The target, chemotaxis protein CheW from Gammaproteobacteria: MNSNAAQKIDVDLQSEQGVDQYLTFYLAGEEYGINILKVQEIRGWSEATPMPNTPESILGVINLRGTVVPIVELRSHFNLPDAPRGPTTVIIVVKAEEKNGNQRTMGMVVDAVSEVHNIAATDIQPAPQVGDAEDQPAIAGLATMEEHMIIILDVDDLMINRVLGMADEEPTI

The starting nanobody: QLQLVESGGGLVQAGGSMRLSCAASRNIESFLVGWHRQAPGKQRELVAKIIMGGISYADSVKGRFTISRDNTKNTVYLQMNSLKVEDTAVYYCAAVEFSELTLYWGQGTQVTVSS

Computed backbone of the complex, before any changes:
């Protein structure tokens, strides 16, 4: 009779102004984070169904409750060394927003989920601009936690402009 | 719609152990699940949370409490060892479904640690 009414997210009681929640995960020993508002689902690794004519970083698709969702191998997209899938390997399903407001659901394969952090905007610094970084990952900033750093990714830029944009680009010579 | 039911609370002597269970009405494997507690006169605080294989604890319980889950039973556990009087609280299970960022709470189970 009296199940609690569903409420907006805030599992951590630190929901203060200027503080956002980030899901963090590992790739090749480094910790990355994405805004939890971009996360649709997290699930254990399962084999993707390959599809022809997709970028190399696209492993294929999975069926998510009747919806076909393309899966990105983030290690491959970031040109990191390959690694075998293991018991900690997960697919993070994200909802990325195009400039026109349309949303796309995509999955990304990561080595392991770490946790959900509350990170104040004042603790996020701009990523340094180094070298010829036009092909670099879509980094929104760097968060310094006590004794480690978390690389904050811009999910929209990553998925829409980098992953899918590579599929829509003109052929290179 | 998700129902969460906590059980396993009760009275325990300081230094003792107790295991709480949070039974879900459906599969919560992909949910962020947490245990919170509210001591009398205090605000509700996070104790432990689990998402896939990622686990974190409040500093006050590290090394004494262990969160775990059994997906075949749709149940998340909190094993509490070396209990202290200050662990006395109502313990709540919470789960987050990411697709709508919906937060679900159980009704709570009382844990009382006597000196």
């Amino acid at each position: 009779m009296n199940s609690n009414a569903a409420q907006k997210i805030d599992v951590d009681l630190q929901s203060e102004q200027g503080v956002d929640q980030y899901l963090t995960f590992y790739l090749a020993g480094e910790e990355y984070g994405i805004n939890i508002l971009k996360v649709q689902e997290i699930r254990g690794w399962s084999e993707a169904t390959p599809m022809p004519n997709t970028p190399e970083s696209i492993l294929g698709v999975i069926n998510l409750r009747g919806t076909v969702v393309p899966i990105v191998e983030l290690r491959s997209h970031f040109n990191l060394p390959d690694a075998p899938r293991g018991p900690t390997t997960v697919i993070i399903v994200v909802k990325a927003e195009e400039k026109n407001g349309n949303q796309r659901t995509m999955g990304m394969v990561v080595d392991a989920v770490s946790e959900v952090h509350n990170i104040a905007a004042t603790d996020i610094q701009p990523a340094p601009q180094v070298g010829d970084a036009e092909d670099q990952p879509a980094i929104a900033g760097l968060a310094t936690m006590e004794e480690h750093m978390i690389i904050i990714l811009d999910v929209d830029d990553l998925m829409i402009n980098r992953v899918l944009g590579m599929a829509d680009e003109e052929p290179t010579i | 719609q998700l129902q969460l039911v906590e059980s396993g609370g009760g009275l325990v002597q300081a230094g003792g152990s107790m295991r709480l269970s949070c039974a879900a009405s459906r599969n919560i494997e992909s949910f962020l699940v947490g245990w919170h507690r509210q001591a009398p006169g205090k605000q509700r605080e996070l104790v432990a949370k689990i998402i896939m294989g990622g686990i974190s604890y409040a500093d006050s319980v590290k090394g004494r409490f262990t969160i775990s889950r059994d997906n075949t039973k749709n149940t998340v556990y909190l094993q509490m060892n070396s209990l202290k009087v200050e662990d006395t609280a109502v313990y709540y299970c919470a789960a987050v479904e990411f697709s709508e960022l919906t937060l679900y709470w159980g009704q709570g189970t009382q844990v009382t640690v006597s000196s």

The site centred on CheW strands carrying I42, V113 and V116, flanked by helical I36 and L37 and the N-terminal segment. The nanobody's CDR2 lay against the strands, while CDR3 reached from there to the flanks. Numbering is sequential along each chain, and residues not marked as CheW's belong to the nanobody. Every structure and binding outcome here was computed, not measured.

## Step 1: Positions 30 and 49

The S30→R, K49→V variant was predicted to lose much of the starting affinity, and could not be placed reliably. S30 had only grazed CheW, whereas K49 had hydrogen-bonded to the backbone of CheW V116. Valine cannot make that bond, although either mutation could have been responsible.

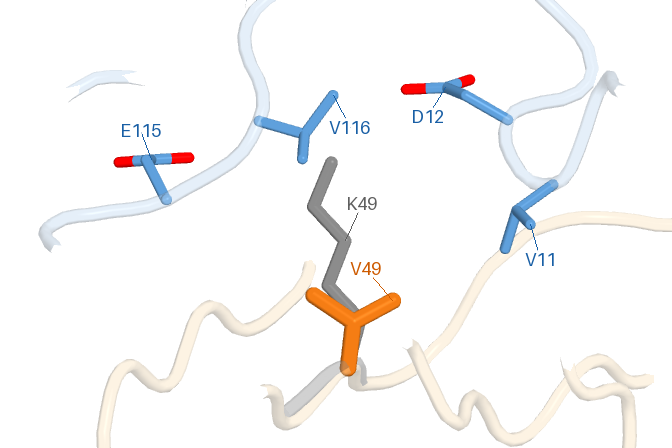
K49→V overlaid on the earlier pose near CheW E115 and V116, with the old side chain gray, the new orange and target residues blue. Each close-up shows one of several predicted models, with close polar atoms joined by dashes; the text follows the consensus of the predictions, so the two can differ.

## Step 2: Positions 56 and 99

The computed effect of S56→Y with S99→R was strongly detrimental, leaving no dependable pose. S56 had brushed CheW E115, and S99 had paired backbone to backbone with CheW Q40. Arginine could in principle keep that bond, so added bulk or charge was the likelier problem.

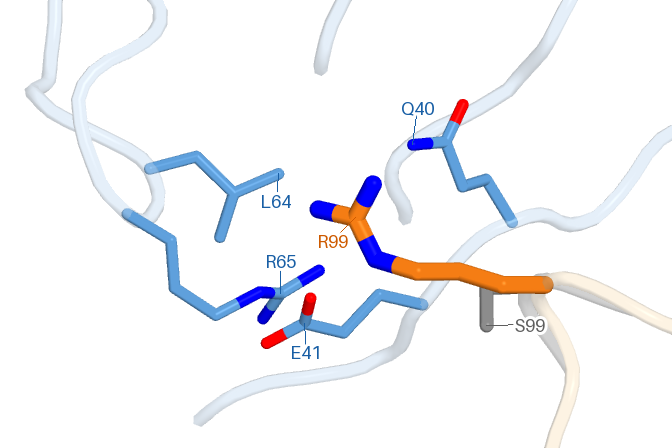
S99→R overlaid on the earlier pose near CheW Q40, E41 and R65.

## Step 3: Position 53

For modelled binding, G53→L was beneficial, and the variant became the incumbent. This CDR2 glycine had made no steady contact, while leucine rested against CheW T88. The added packing apparently outweighed two losses: T102's contact with CheW A6 and L103's backbone bond to CheW Q7.

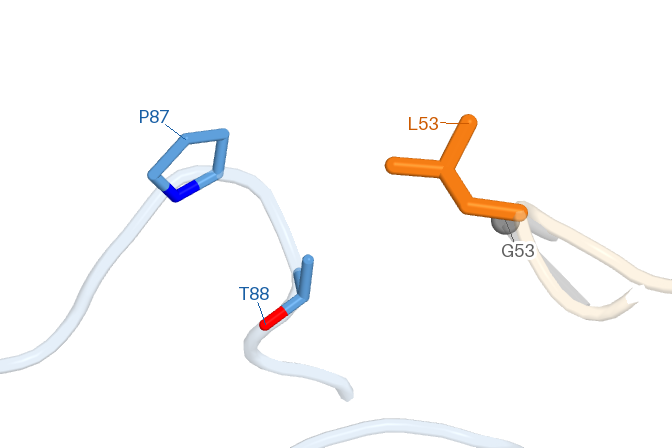
G53→L beside CheW P87 and T88.

## Step 4: Position 51

Applied to this incumbent, I51→L was predicted to be detrimental and was dropped. Both isomers lay against CheW I42 and V113, but the pose shifted, bringing K49 onto CheW E115 and F98 onto CheW V116. Those contacts did not explain the decline.

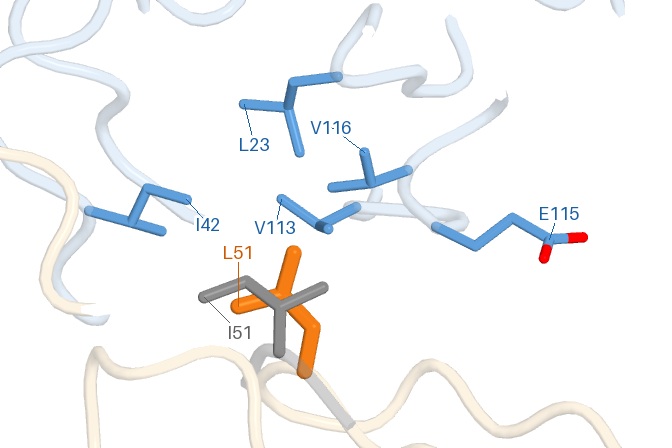
I51→L beside CheW I42 and V113.

## Step 5: Positions 96 and 98

The V96→E, F98→S variant was expected to lose a great deal of affinity, and no convincing complex emerged. In CDR3, V96 had no steady partner in the incumbent, but F98 covered CheW I36, V39 and I42. Stripping the ring from that hydrophobic patch probably hurt, as the new charge may have.

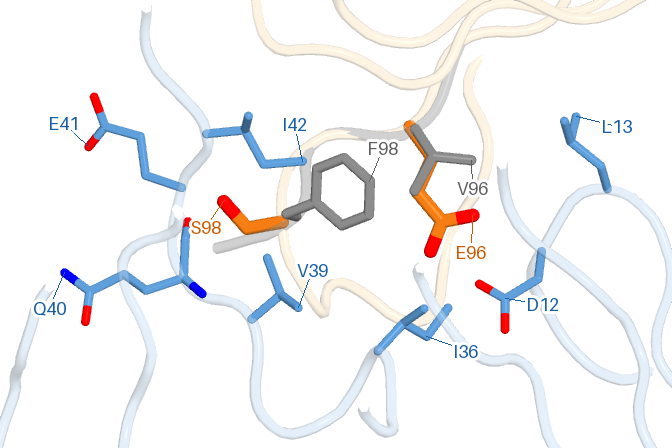
V96→E and F98→S overlaid on the earlier pose near CheW L13, I36, V39 and I42.

## Step 6: Positions 52 and 97

The predicted effect of M52→S with E97→D was severely unfavorable, and the pose became uncertain. M52 had stretched from CDR2 across CheW I42, R43 and V90, while E97 had no regular contact. Losing methionine's reach seemed the more plausible cause, though it was not tested alone.

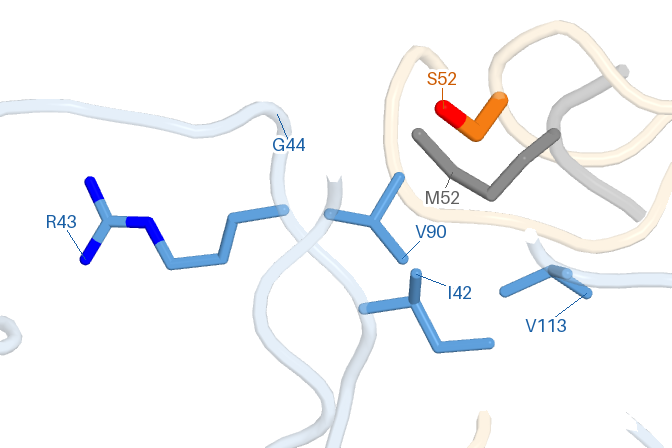
M52→S near CheW I42, R43 and V90.

## Step 7: Positions 49 and 99

For computed binding, K49→Y with S99→E was very harmful, and the nanobody found no reliable placement. The old residues had hydrogen-bonded to the backbones of CheW V116 and Q40, respectively. Position 99 had now fared badly with either charge, but always alongside another mutation.

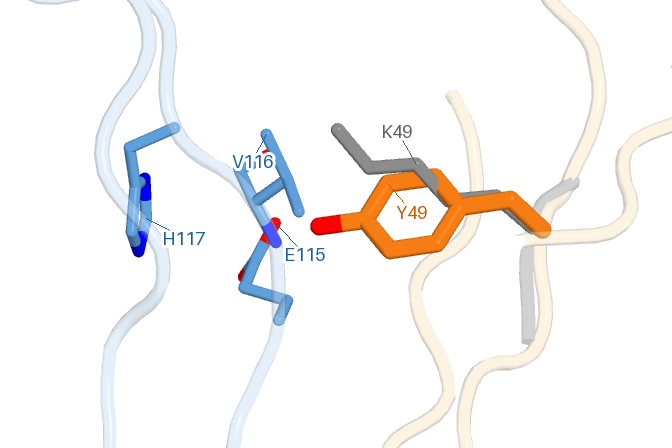
K49→Y overlaid on the earlier pose near CheW E115, V116 and H117.

## Step 8: Positions 54 and 96

Together, G54→S and V96→L were predicted to benefit binding, and both were kept. Where glycine had skimmed CheW V113 and S114, serine packed against both and hydrogen-bonded to the former's backbone. Leucine reached CheW I9, which valine had not been holding. Either could have helped.

The pose also moved: L53 gained CheW P87, F98 gained CheW V116, and K49 traded its bond to CheW V116 for packing against CheW E115.

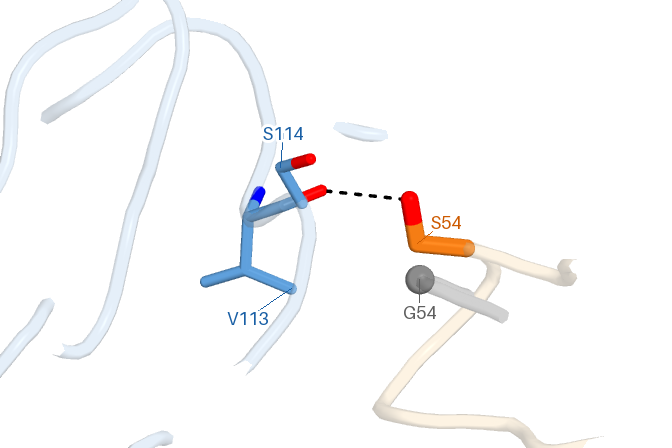
G54→S beside CheW V113 and S114.

## Step 9: Positions 51 and 52

The I51→Y, M52→D variant was modelled as losing affinity heavily, with no trustworthy pose. These CDR2 neighbours had shared CheW I42 and V113, and M52 also covered CheW R43 and V90. Tyrosine may have crowded this largely apolar surface, and aspartate would be costly to bury there.

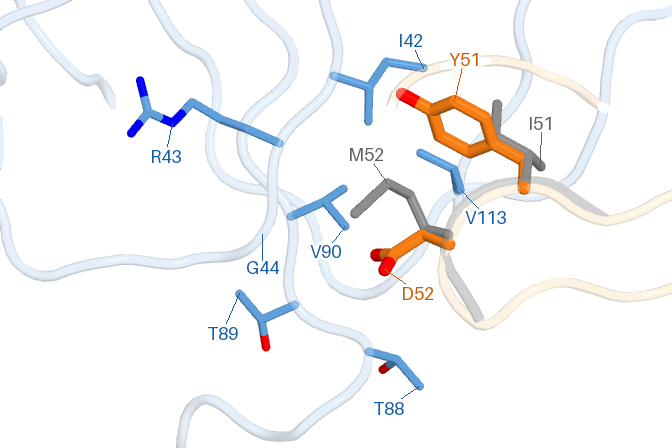
I51→Y and M52→D overlaid on the earlier pose near CheW I42, R43, V90 and V113.

## Step 10: Position 100

The computed effect of E100→W was detrimental, so glutamate stayed. This CDR3 residue had hydrogen-bonded through its backbone to CheW K8, which tryptophan scarcely met. S99 gained a bond to the backbone of CheW Q40, apparently too little compensation. Glutamate's charge may also have suited the nearby lysine.

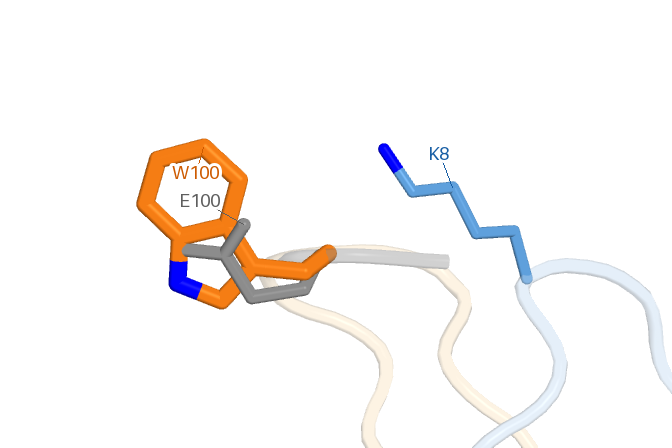
E100→W beside CheW K8.

## Step 11: Position 98

For predicted binding, F98→V was very harmful. The ring had spanned CheW V39, I42 and V116, whereas valine reached only CheW I36 and V39, and a new L101 contact with CheW V11 did not rescue it. This single mutation isolated F98's importance, suggesting that the patch needed size as well as hydrophobicity.

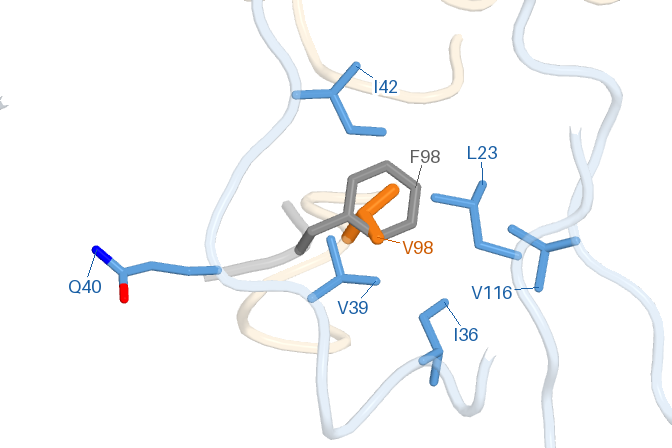
F98→V among CheW I36, V39, I42 and V116.

## Step 12: Positions 51 and 101

Applied together, I51→L and L101→K were predicted to be beneficial, giving a new incumbent. L51 retained CheW I42 and V113. In CDR3, K101 kept the backbone pairing with CheW I9 and the packing against CheW L37, gave up CheW I36, and added hydrogen bonds to the backbones of CheW L37 and V39.

Lysine's amine suits exposed carbonyls, and I51→L alone had hurt, so K101 was the likelier contributor. That earlier test, however, was made in a different background.

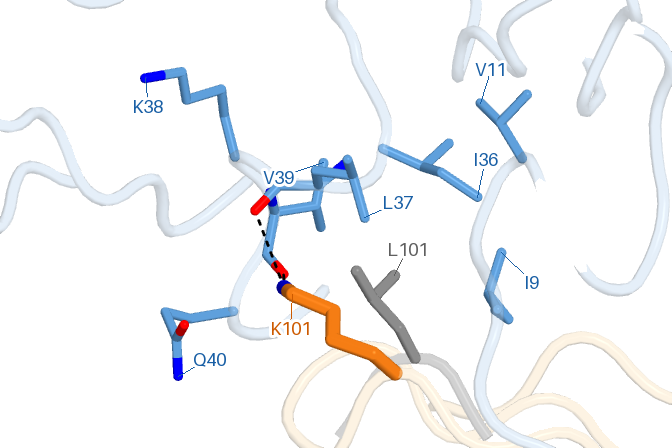
L101→K near CheW I9, I36, L37 and V39.

## Step 13: Position 30

The S30→M variant was predicted to lose affinity and was set aside. The CDR1 serine had hardly touched CheW I42, while methionine lay against CheW R43. The added contact offered no explanation for the loss.

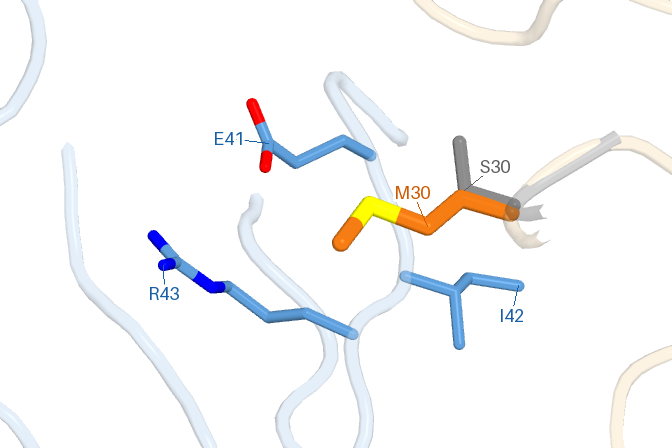
S30→M beside CheW E41, I42 and R43.

## Step 14: Positions 53 and 54

The modelled effect of L53→F with S54→T was roughly neutral, so the incumbent stood. In a shifted pose, phenylalanine kept CheW T88 and exchanged CheW P87 for CheW G44 and V90. Threonine bonded to the backbone of CheW V113, replacing serine's packing and its bond, by then to CheW S114. Gains and losses seemingly cancelled.

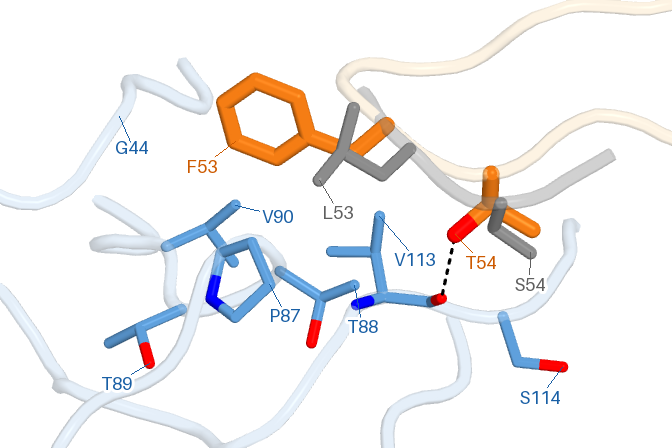
L53→F and S54→T near CheW G44, T88, V90, V113 and S114.

## Step 15: Positions 30 and 103

For computed binding, S30→G with L103→I was beneficial, and both were carried forward. Glycine, like serine, only brushed CheW I42. In CDR3, L103 had regained its backbone bond to CheW Q7, but isoleucine packed against CheW L13 instead. That hydrophobic contact, or greater freedom in CDR1, could have supplied the gain.

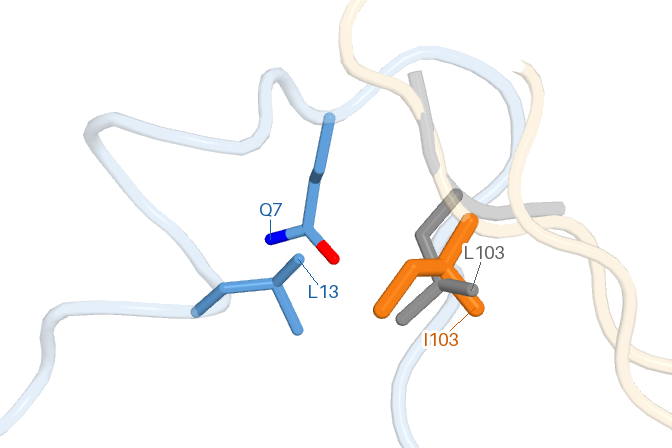
L103→I near CheW Q7 and L13.

## Step 16: Positions 30 and 49

In this background, G30→I with K49→R was predicted to be detrimental, and neither was kept. Isoleucine added packing against CheW E41 and I42. Arginine bonded to the backbone of CheW V116, replacing lysine's salt bridge with CheW E115. S54, K101 and I103 gained contacts, but F98 lost CheW V116. That loss and the missing salt bridge may have outweighed the additions.

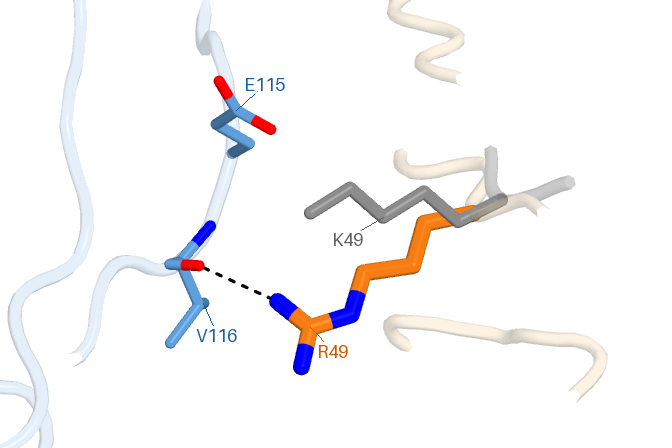
K49→R beside CheW E115 and V116.

## Step 17: Positions 96 and 98

The L96→M, F98→S variant was expected to lose affinity sharply, and had no credible pose. L96 had rested on CheW L13, and F98 on CheW I36, V39, I42 and V116. Given step 11, removing the ring probably mattered more than the conservative change at position 96.

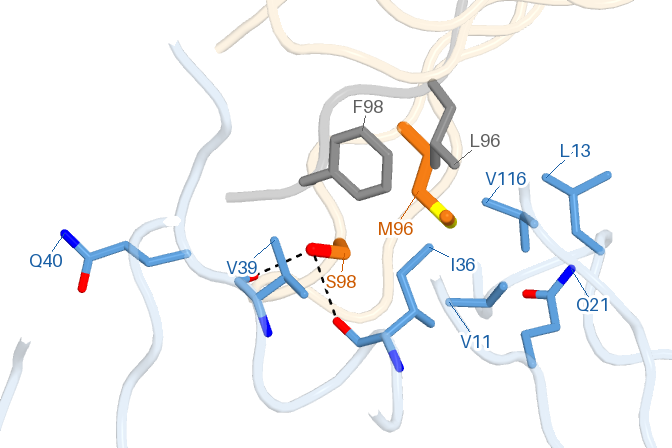
L96→M and F98→S overlaid on the earlier pose near CheW L13, I36, V39 and V116.

## What CheW wanted from a binder

The best design came from step 15: QLQLVESGGGLVQAGGSMRLSCAASRNIEGFLVGWHRQAPGKQRELVAKILMLSISYADSVKGRFTISRDNTKNTVYLQMNSLKVEDTAVYYCAALEFSEKTIYWGQGTQVTVSS

It carried S30→G, I51→L, G53→L, G54→S, V96→L, L101→K and L103→I. Its interface was modelled with confidence, and its predicted binding was far better than the starting nanobody's.

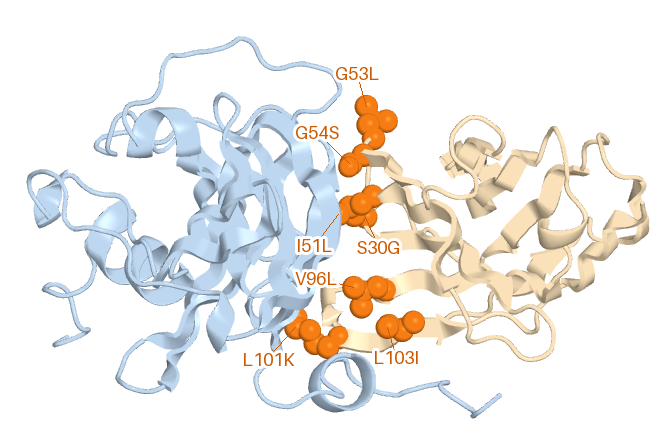
The final complex, with CheW pale blue, the nanobody pale orange and side chains that differ from the start as orange spheres.

The predictions favored a hydrophobic core, most clearly a large aromatic at position 98 spanning CheW I36, V39, I42 and V116. Beside it they favored an aliphatic residue at 51 and methionine at 52 over CheW I42 and V113, and a sizeable hydrophobe at 53 against CheW T88. Branched aliphatics at 96 and 103 covered CheW L13.

Around that core, the favored designs had lysine at 49 facing CheW E115, and serine at 54, serine at 99 and lysine at 101 engaging CheW's backbone, although the evidence for these came from paired mutations. The predictions argued against shrinking F98, putting short polar residues at 52, introducing tryptophan at 100 or enlarging position 30, even where the larger side chain made new contacts.